# Antibody substitutions at the surface of pantothenate synthetase

The target is a protein from Actinomycetes annotated as pantothenate synthetase, possibly a single domain of it. The site is a largely helical surface with a few adjoining loop residues.

Target sequence: MKFIVEVAFPLEPFNTYVRKGTAGAKIGEVLGAIKPEVMYFTDNGVGRGALMIVEVDSASQVPHVTEPLMLNFDASVHYRVAMAPEELQSAGLERYAAG

The binder is an antibody Fv with a heavy chain (HC) and a light chain (LC).

Starting design: VH: EVQLQESGPSLVKPSQTLSLTCSVTGDSITNGSWSWIRKFPGNKLEYMGYINNYGYTGYHPSLKSRISITRDTSKNQYYLQLNSVTTEDTATYYCASVDAEVWGAGTTVTVSS VL: DIVLTQSPATLSVTPGDSVSLSCRASQSIHSQLHWYQQKSHESPRLLIKYGRTLESGIPSRFSGSGSGTDFTLSINSVETEDFGMYFCQQDYDDFDTFGGGTKLEIK

A model of the two together, with the target as the first chain:
């Protein structure tokens, strides 16, 4: 199942990683663990953040996405289920049209 | 594999400048960030400062007025200068990667007249 | 400065004992605490990063726990090669600091 994952990075420790020149390596380590389908750095309404699409087999796999972000960056992580167009098409919406 | 080695004098007189060299092998120093750390008699460790992969530095506030960390990318070396030393600067000096996964062997510097 | 207080200063144990070493921060550093071992005449060696993550090549008898202000390094069944100094270090801000160290010695 797919999730949209929204990440907010506090100024610290991220700023310290930037000043020391370790931010790129730290990001690479975390993304290597998560392996998102797609990722963008962007403002999530509170400054430094990211959006990513991840696929996991079950809800019990969600911490494998969230924990690396929280532990390495002290990040706030929010997620919601995402539905691909073909998944919506397979939902059988025609059953509601008689109505 | 990345290796670090300190070199410099083992004895420095008070009020002089302590100058140490760290020679880096196994990678270019521009691919990493590098630090100086010292251990005092009595096993106290102090993080002195760093030079990042872009050449910018950060220093411990207690040393900021007298420390300088520089690098020479053509020699693959980075340097510590500590001005106006006193006997309280007697320590073993280490160069290390900023993430502290790689350390030099350390060099003991005594400040004495 | 963020002060790290390590306790006890010295642990005297027999090989095979299990021990816990404490590091307390003067303010919350979240998970930004790292543990180092330094044996006599050797350079410090990173054991645990970010409070609990075991560094590659470090034996599984070492483990770390804690967050915020209270951190623990545990050694399950101490071996003779484990004797030496143990330091905690924080990198939460630009002014990294080390704890005063715990000496692990043979009883």
């Amino acid at each position: 199942m797919k999730f949209i994952v929204e990440v907010a990075f506090p100024l610290e420790p991220f700023n310290t990683y930037v000043r020391k020149g370790t931010a790129g390596a730290k990001i690479g380590e975390v993304l290597g663990a998560i392996k998102p389908e797609v990722m963008y750095f962007t403002d999530n309404g509170v400054g430094r953040g990211a959006l990513m699409i991840v696929e996991v087999d079950s809800a019990s796999q969600v911490p494998h996405v969230t924990e690396p972000l929280m532990l390495n960056f002290d990040a706030s992580v929010h997620y919601r289920v995402a539905m691909a167009p073909e998944e919506l098409q397979s939902a059988g919406l025609e059953r509601y049209a008689a109505g | 594999e990345v290796q670090l080695q300190e070199s410099g004098p083992s004895l420095v007189k008070p009020s002089q400048t302590l100058s140490l060299t760290c020679s880096v092998t196994g990678d270019s120093i521009t691919n990493g960030s590098w630090s100086w750390i010292r251990k005092f008699p009595g096993n106290k460790l102090e993080y002195m400062g760093y030079i990042n992969n872009y050449g910018y530095t950060g220093y411990h506030p207690s040393l900021k007025s007298r420390i300088s960390i520089t690098r020479d990318t053509s020699k693959n070396q980075y340097y510590l200068q500590l001005n106006s030393v006193t006997t309280e600067d007697t320590a073993t000096y280490y160069c290390a990667s900023v993430d502290a996964e790689v350390w030099g062997a350390g060099t003991t510097v005594t400040v004495s007249s | 400065d963020i002060v790290l207080t390590q306790s006890p200063a010295t642990l005297s144990v027999t090989p095979g004992d299990s021990v816990s070493l404490s590091c307390r921060a003067s303010q919350s550093i979240h998970s930004q605490l790292h543990w180092y071992q330094q044996k006599s005449h050797e350079s410090p060696r990173l054991l645990i990063k970010y409070g609990r993550t075991l560094e590659s090549g470090i034996p599984s008898r070492f483990s770390g726990s804690g967050s915020g202000t209270d951190f623990t390094l545990s050694i399950n069944s101490v071996e003779t090669e484990d004797f030496g100094m143990y330091f905690c270090q924080q990198d939460y801000d630009d002014f990294d600091t080390f704890g005063g160290g715990t000496k692990l010695e043979i009883k």

Numbering runs sequentially along each chain, and residues without an HC or LC label belong to the target. The site spans two stretches, Glu12 to Thr22 and Met70 to Asp74.

All structures here are predicted, and the verdicts on binding are computed from them rather than measured. Each step modifies the baseline, the best design so far, and is compared with it.

## Step 1: HC N52L

The predicted outcome of HC N52L for engagement of the target is a loss. In CDR-H2, HC Asn52 hydrogen-bonds to the Arg19 backbone and rests against Lys20. The variant cannot be placed reliably, but a nonpolar leucine plausibly suits this polar spot poorly. The baseline stays.

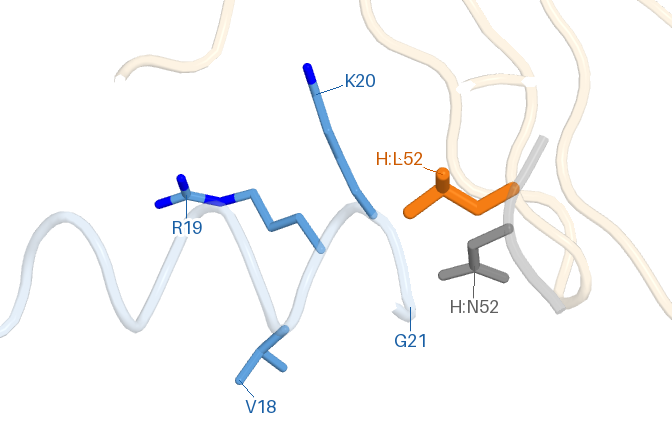
HC N52L near Val18, Arg19, Lys20 and Gly21, with the old side chain gray, the new one orange and target residues blue. The close-ups each come from a single predicted structure, whose polar contacts are dashed; the discussion ignores those that don't recur across predictions.

## Step 2: LC K49N

Note that LC K49N is expected to leave the complex about as stable as before. The framework residue LC Lys49 forms a salt bridge with Glu29, which neutral asparagine cannot do. The variant's placement is uncertain, but the result suggests this charge pair is dispensable. Lysine is retained.

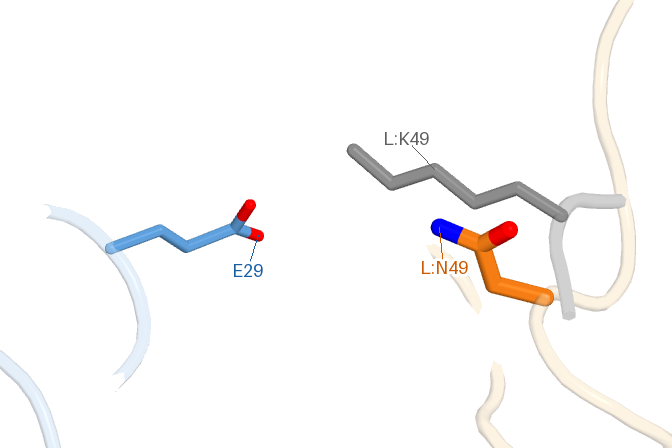
LC K49N beside Glu29.

## Step 3: HC Y50E + LC R52M

The HC Y50E + LC R52M variant is predicted to bind worse. HC Tyr50 in CDR-H2 lies against Arg19 and Lys20, while LC Arg52 in CDR-L2 only grazes Leu71. Glutamate offers a complementary charge but gives up the ring's broad surface, which may matter more. No dependable structure emerges, and neither substitution can be blamed alone. Both are dropped.

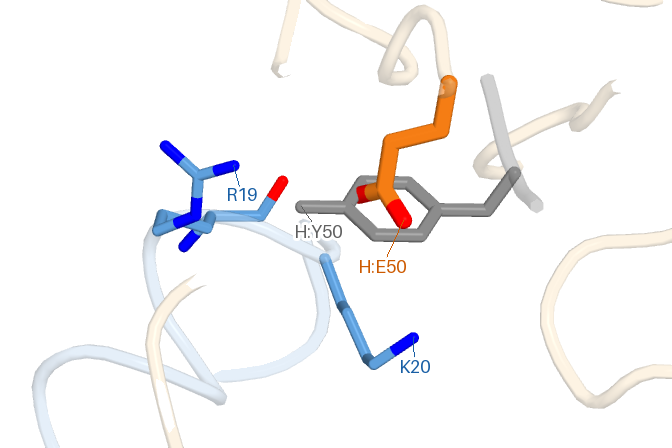
HC Y50E with Arg19 and Lys20.

## Step 4: LC Y92H

Predicted outcome of LC Y92H: essentially no change in stability. LC Tyr92 in CDR-L3 makes only glancing contact with Glu12, Pro13 and Thr16, so another ring may serve equally well here, although the model leaves histidine's contacts unresolved. Tyrosine stays.

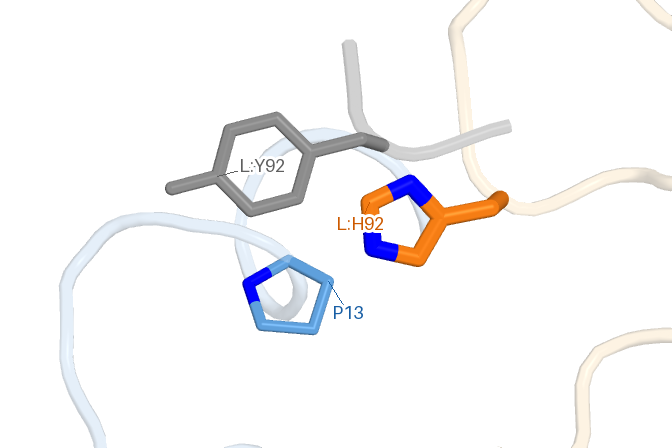
LC Y92H beside Pro13.

## Step 5: HC Y50F

For engagement of the target, HC Y50F is predicted to make little difference. Phenylalanine keeps the ring that meets Arg19 and Lys20 and removes only the hydroxyl. The variant's position is uncertain, but the hydroxyl seems unnecessary. The baseline is unchanged.

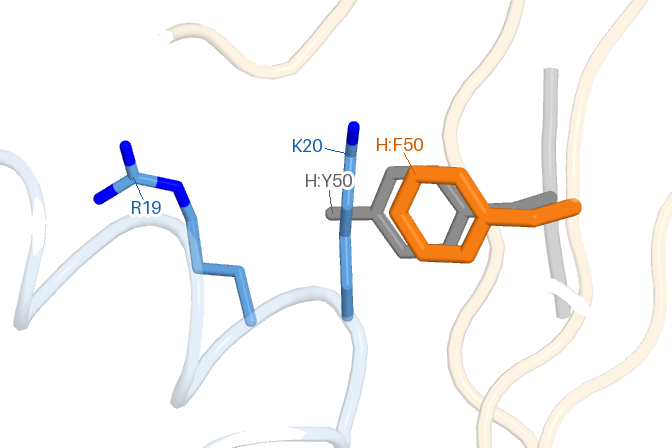
HC Y50F next to Arg19 and Lys20.

## Step 6: HC Y50F + LC R52Q

HC Y50F + LC R52Q is expected to strengthen the complex. HC Phe50 covers Arg19 and Lys20 as tyrosine did, and LC Gln52 has no persistent contact where arginine brushed Leu71. New hydrogen bonds link LC His30 to the Leu71 backbone and LC Gln32 to Lys26 and Asn72, while HC Ser33 and HC Val98 let go of Lys20.

Since HC Y50F alone was neutral, the gain points to LC R52Q, by itself or in combination. Removing a long, charged side chain may let the light chain settle differently. The pair becomes the baseline.

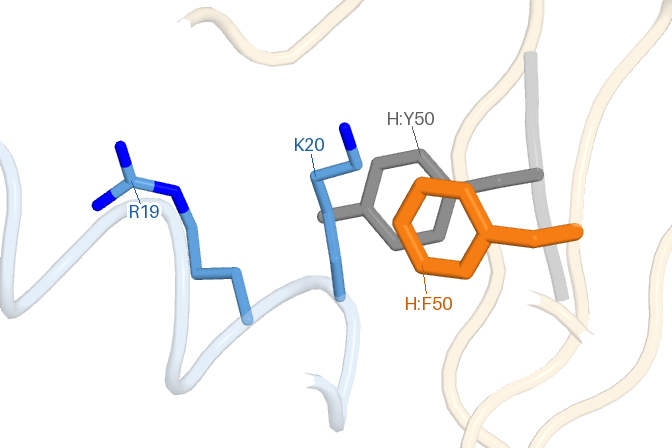
HC Y50F against Arg19 and Lys20.

## Step 7: LC D91E + LC D93K

For the LC D91E + LC D93K variant, the model predicts better binding. Both CDR-L3 aspartates hydrogen-bonded to Lys20 through their backbones, and LC Asp91 also paired with Lys26. The longer LC Glu91 now forms a salt bridge with Lys20 and touches Tyr17, while LC Lys93 lies against Glu12. HC Ser33 and HC Val98 regain Lys20, though the new bonds to Leu71 and Lys26 from step 6 disappear.

Better matching of charges is a reasonable explanation, but the credit cannot be divided. Both substitutions are carried forward.

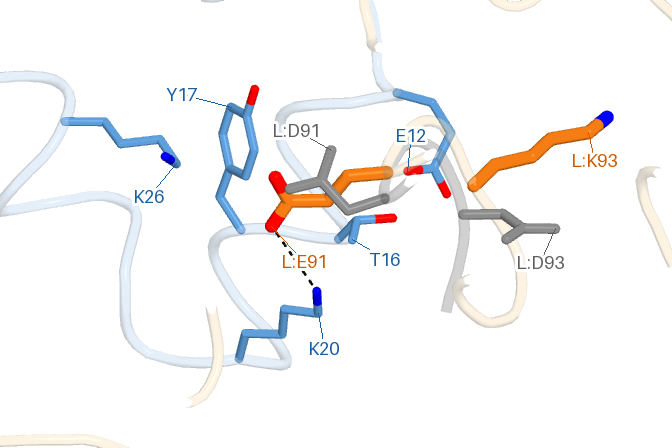
LC D91E + LC D93K with Glu12, Thr16, Tyr17, Lys20 and Lys26, the old binder laid onto the new pose.

## Step 8: LC Q32Y

Predicted outcome of LC Q32Y: a much less stable complex. LC Gln32 in CDR-L1 touches Pro13 and hydrogen-bonds to Tyr17. Tyrosine keeps Pro13 and bonds to the backbone from Leu71 to Asp74, but loses Tyr17. CDR-L2 also loses contacts with Leu71 and Asn72. The bulky ring may displace its neighbors, a reminder that extra hydrogen bonds need not improve an interface. Glutamine stays.

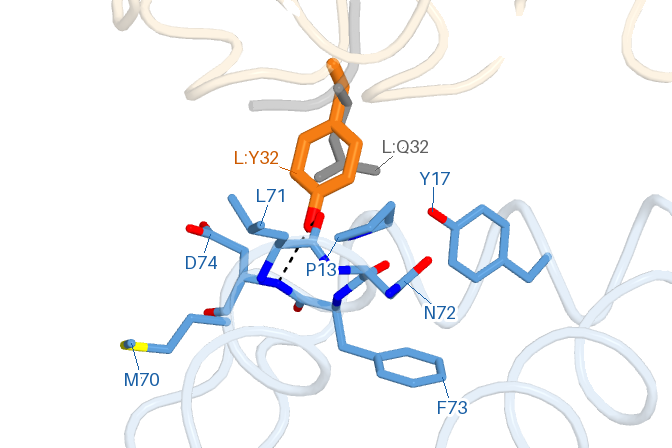
LC Q32Y among Pro13, Tyr17, Met70, Leu71, Asn72, Phe73 and Asp74.

## Step 9: LC Q52K + LC K93N

The predicted effect of LC Q52K + LC K93N on target engagement is a loss. LC Gln52 rests on Leu71 in this baseline, and lysine does likewise. LC Asn93 gives up Glu12 and merely brushes Thr16. LC Asp94 gains a salt bridge with Arg19, but hydrogen bonds to Asn72 and Thr16 vanish. Adding charge beside Leu71 or removing it beside Glu12 could each be costly. Neither substitution is kept.

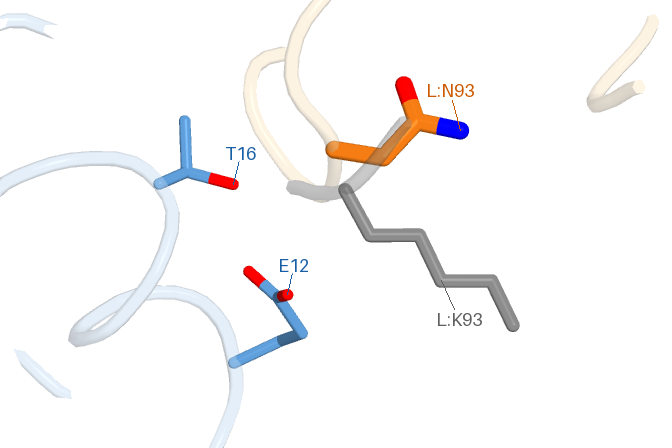
LC K93N with Glu12 and Thr16.

## Step 10: HC S33Y + HC F50L

Note that HC S33Y + HC F50L is expected to weaken the complex greatly. The small HC Ser33 in CDR-H1 hydrogen-bonds to the Lys20 backbone, and HC Phe50 covers Arg19 and Lys20. Tyrosine could crowd the first contact and leucine could thin the second, but there is no trustworthy structure to tell these apart. The baseline holds.

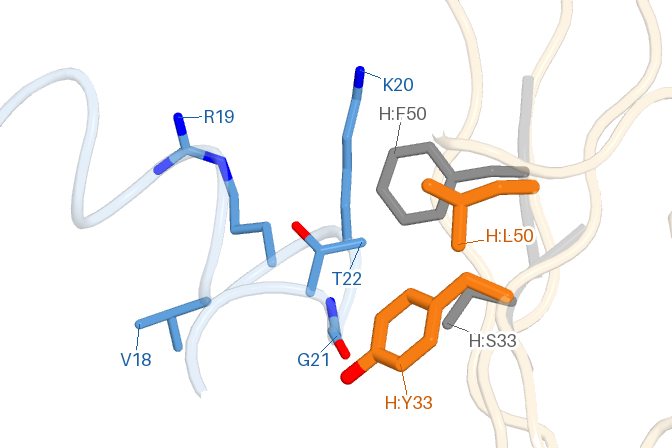
HC S33Y + HC F50L with Val18, Arg19, Lys20, Gly21 and Thr22, the variant laid onto the earlier design's pose.

## Step 11: HC N52Q

The HC N52Q variant is predicted to bind about as well as the baseline. The longer amide trades asparagine's contacts with Arg19 and Lys20 for one with Gly21, while the HC Val98 backbone gains a hydrogen bond to Lys20. Read with step 1, this suggests that polarity matters more here than one particular bond. Asparagine is retained.

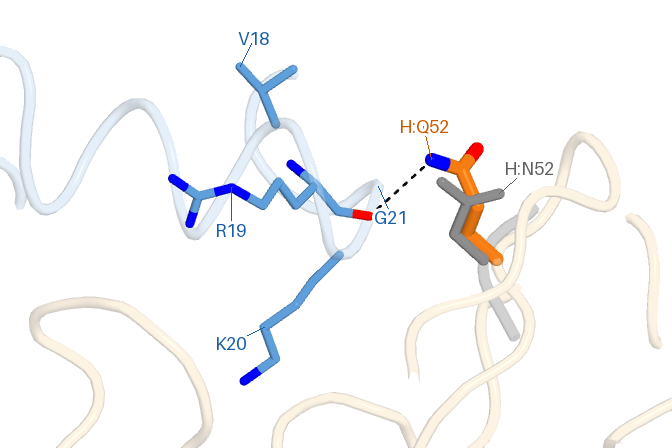
HC N52Q near Val18, Arg19, Lys20 and Gly21.

## Step 12: LC H30N

Predicted outcome of LC H30N: a more stable complex. In CDR-L1, histidine hydrogen-bonded to Asp74. Asparagine still touches that residue but bonds to the Met70 backbone instead. LC Tyr92 picks up packing and a hydrogen bond with Asp74, LC Gln32 bonds to the Asn72 backbone, and LC Tyr50 loses Leu71 and Asn72. The smaller amide may make room for this rearrangement. It joins the baseline.

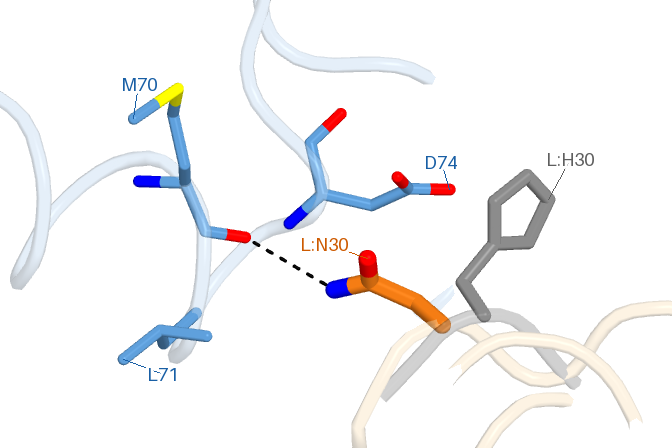
LC H30N with Met70, Leu71 and Asp74.

## Step 13: LC Y50T

The predicted outcome of LC Y50T for engagement of the target is an improvement. LC Tyr50 in CDR-L2 lay against Lys26 and hydrogen-bonded to it, whereas threonine only skims Leu71 and Asn72. The contacts do not explain the gain, though the large ring may have hindered the fit. Threonine is carried forward.

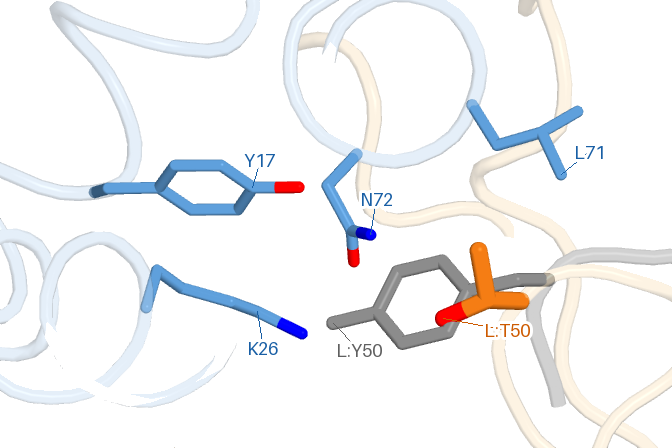
LC Y50T with Tyr17, Lys26, Leu71 and Asn72.

## Step 14: HC D99L + LC T50Y

HC D99L + LC T50Y is expected to weaken the complex. In CDR-H3, HC Leu99 reaches Thr22 where aspartate had no lasting contact, and LC Tyr50 recovers its interactions with Lys26. Restoring tyrosine undoes step 13 and could account for the loss, so leucine's own effect is unclear. Both are discarded.

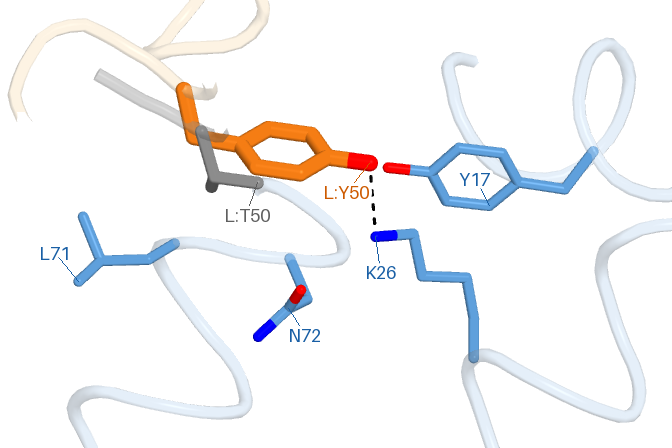
LC T50Y with Tyr17, Lys26, Leu71 and Asn72.

## Step 15: HC V98A

For the HC V98A variant, predicted binding is far worse. HC Val98 in CDR-H3 presses against Lys20, while alanine offers only a backbone hydrogen bond to it. HC Ser33 gains contact with Gly21, and HC Glu101 comes close to the like-charged Glu29. LC Asn30 loses its bonds to the Met70 and Leu71 backbone, and LC Tyr92 its bond to Glu12. Valine's bulk probably helps position the whole Fv, and it stays.

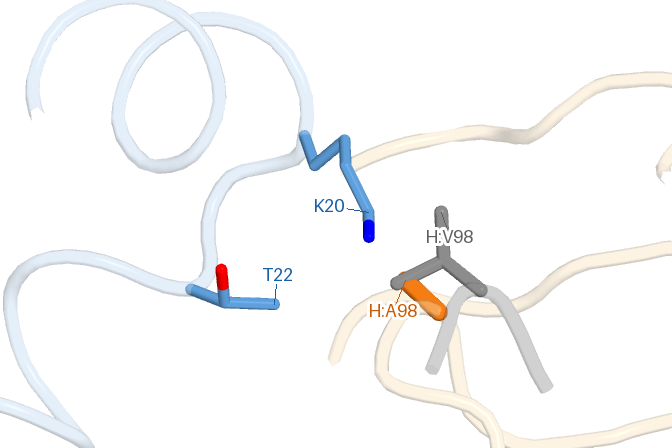
HC V98A beside Lys20 and Thr22.

## Step 16: LC Y92N

Predicted outcome of LC Y92N: strong destabilization of the complex. By now LC Tyr92 lies against Glu12, Pro13 and Asp74, with hydrogen bonds to Asp74 and the Glu12 backbone. Asparagine makes only faint contact with Glu12, Pro13 and Thr16, and LC Asn30 swaps its bonds to Met70 and Leu71 for one to Asp74.

The ring appears to bridge the site's two stretches. Histidine was tolerated in step 4, but it too has a ring, and the position was then scarcely engaged. Tyrosine is kept.

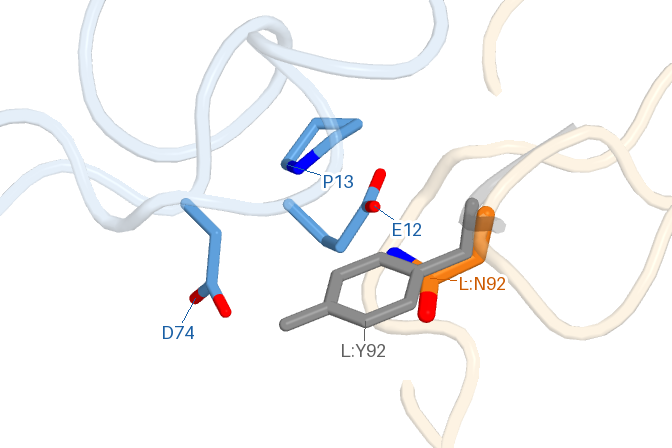
LC Y92N with Glu12, Pro13 and Asp74.

## Step 17: LC T50Y + LC Q52K

For engagement of the target, LC T50Y + LC Q52K is predicted to be a large loss. Tyrosine again meets Lys26, LC Lys52 grazes Leu71 as glutamine did, and LC Tyr92 loses its bond to the Glu12 backbone. The reversal of step 13 probably contributes, and positive charge at LC position 52 may add to the cost, consistent with steps 6 and 9. Neither is adopted.

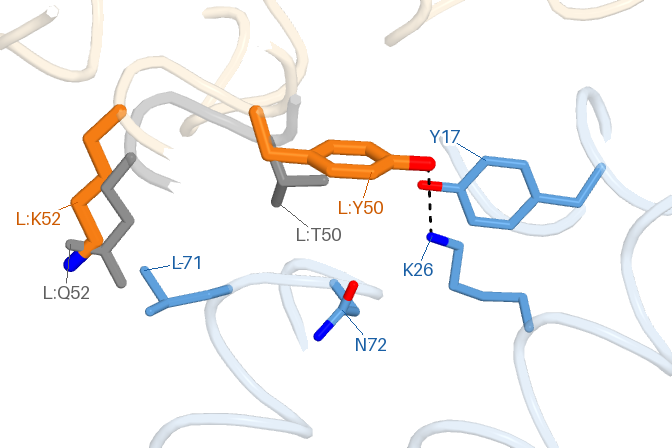
LC T50Y + LC Q52K with Tyr17, Lys26, Leu71 and Asn72.

## The resulting design

The best design is the step 13 baseline, carrying HC Y50F + LC H30N + LC Y50T + LC R52Q + LC D91E + LC D93K. It is predicted to bind far better than the start, with moderate confidence in the modelled interface.

Final design: VH: EVQLQESGPSLVKPSQTLSLTCSVTGDSITNGSWSWIRKFPGNKLEYMGFINNYGYTGYHPSLKSRISITRDTSKNQYYLQLNSVTTEDTATYYCASVDAEVWGAGTTVTVSS VL: DIVLTQSPATLSVTPGDSVSLSCRASQSINSQLHWYQQKSHESPRLLIKTGQTLESGIPSRFSGSGSGTDFTLSINSVETEDFGMYFCQQEYKDFDTFGGGTKLEIK

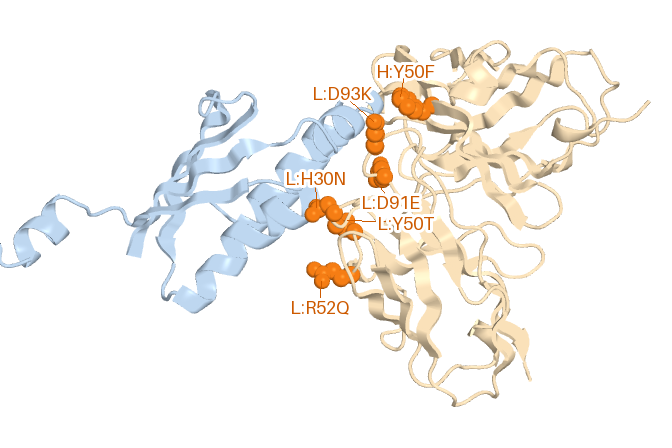
The whole final complex, with the target pale blue, the binder pale orange and side chains that differ from the start as orange spheres.

## What this target wants from a binder

The predictions favor surrounding Arg19 and Lys20 with both packing and negative charge. An aromatic ring at HC position 50 and HC Val98 supply the packing, while LC Glu91 and LC Asp96 pair with Lys20, and LC Asp94 with Arg19. The small HC Ser33 and an amide at HC position 52 suit the neighboring backbone.

Across the site, they favor the amides LC Asn30 and LC Gln32 for the backbone from Met70 to Asn72, with the glutamine also reaching Tyr17. LC Tyr92 spans Glu12, Pro13 and Asp74, and LC Lys93 sits beside Glu12. In CDR-L2, the neutral LC Thr50 and LC Gln52 are preferred despite making little contact.

The models argue against tyrosine at LC positions 32 and 50, leucine at HC position 52, and shrinking HC Val98 or replacing LC Tyr92 with a small amide. Evidence against positive charge at LC position 52, bulk at HC position 33 and losing the ring at HC position 50 is weaker, since it comes from paired substitutions. Contacts with the outlying Lys26 and Glu29 appear expendable.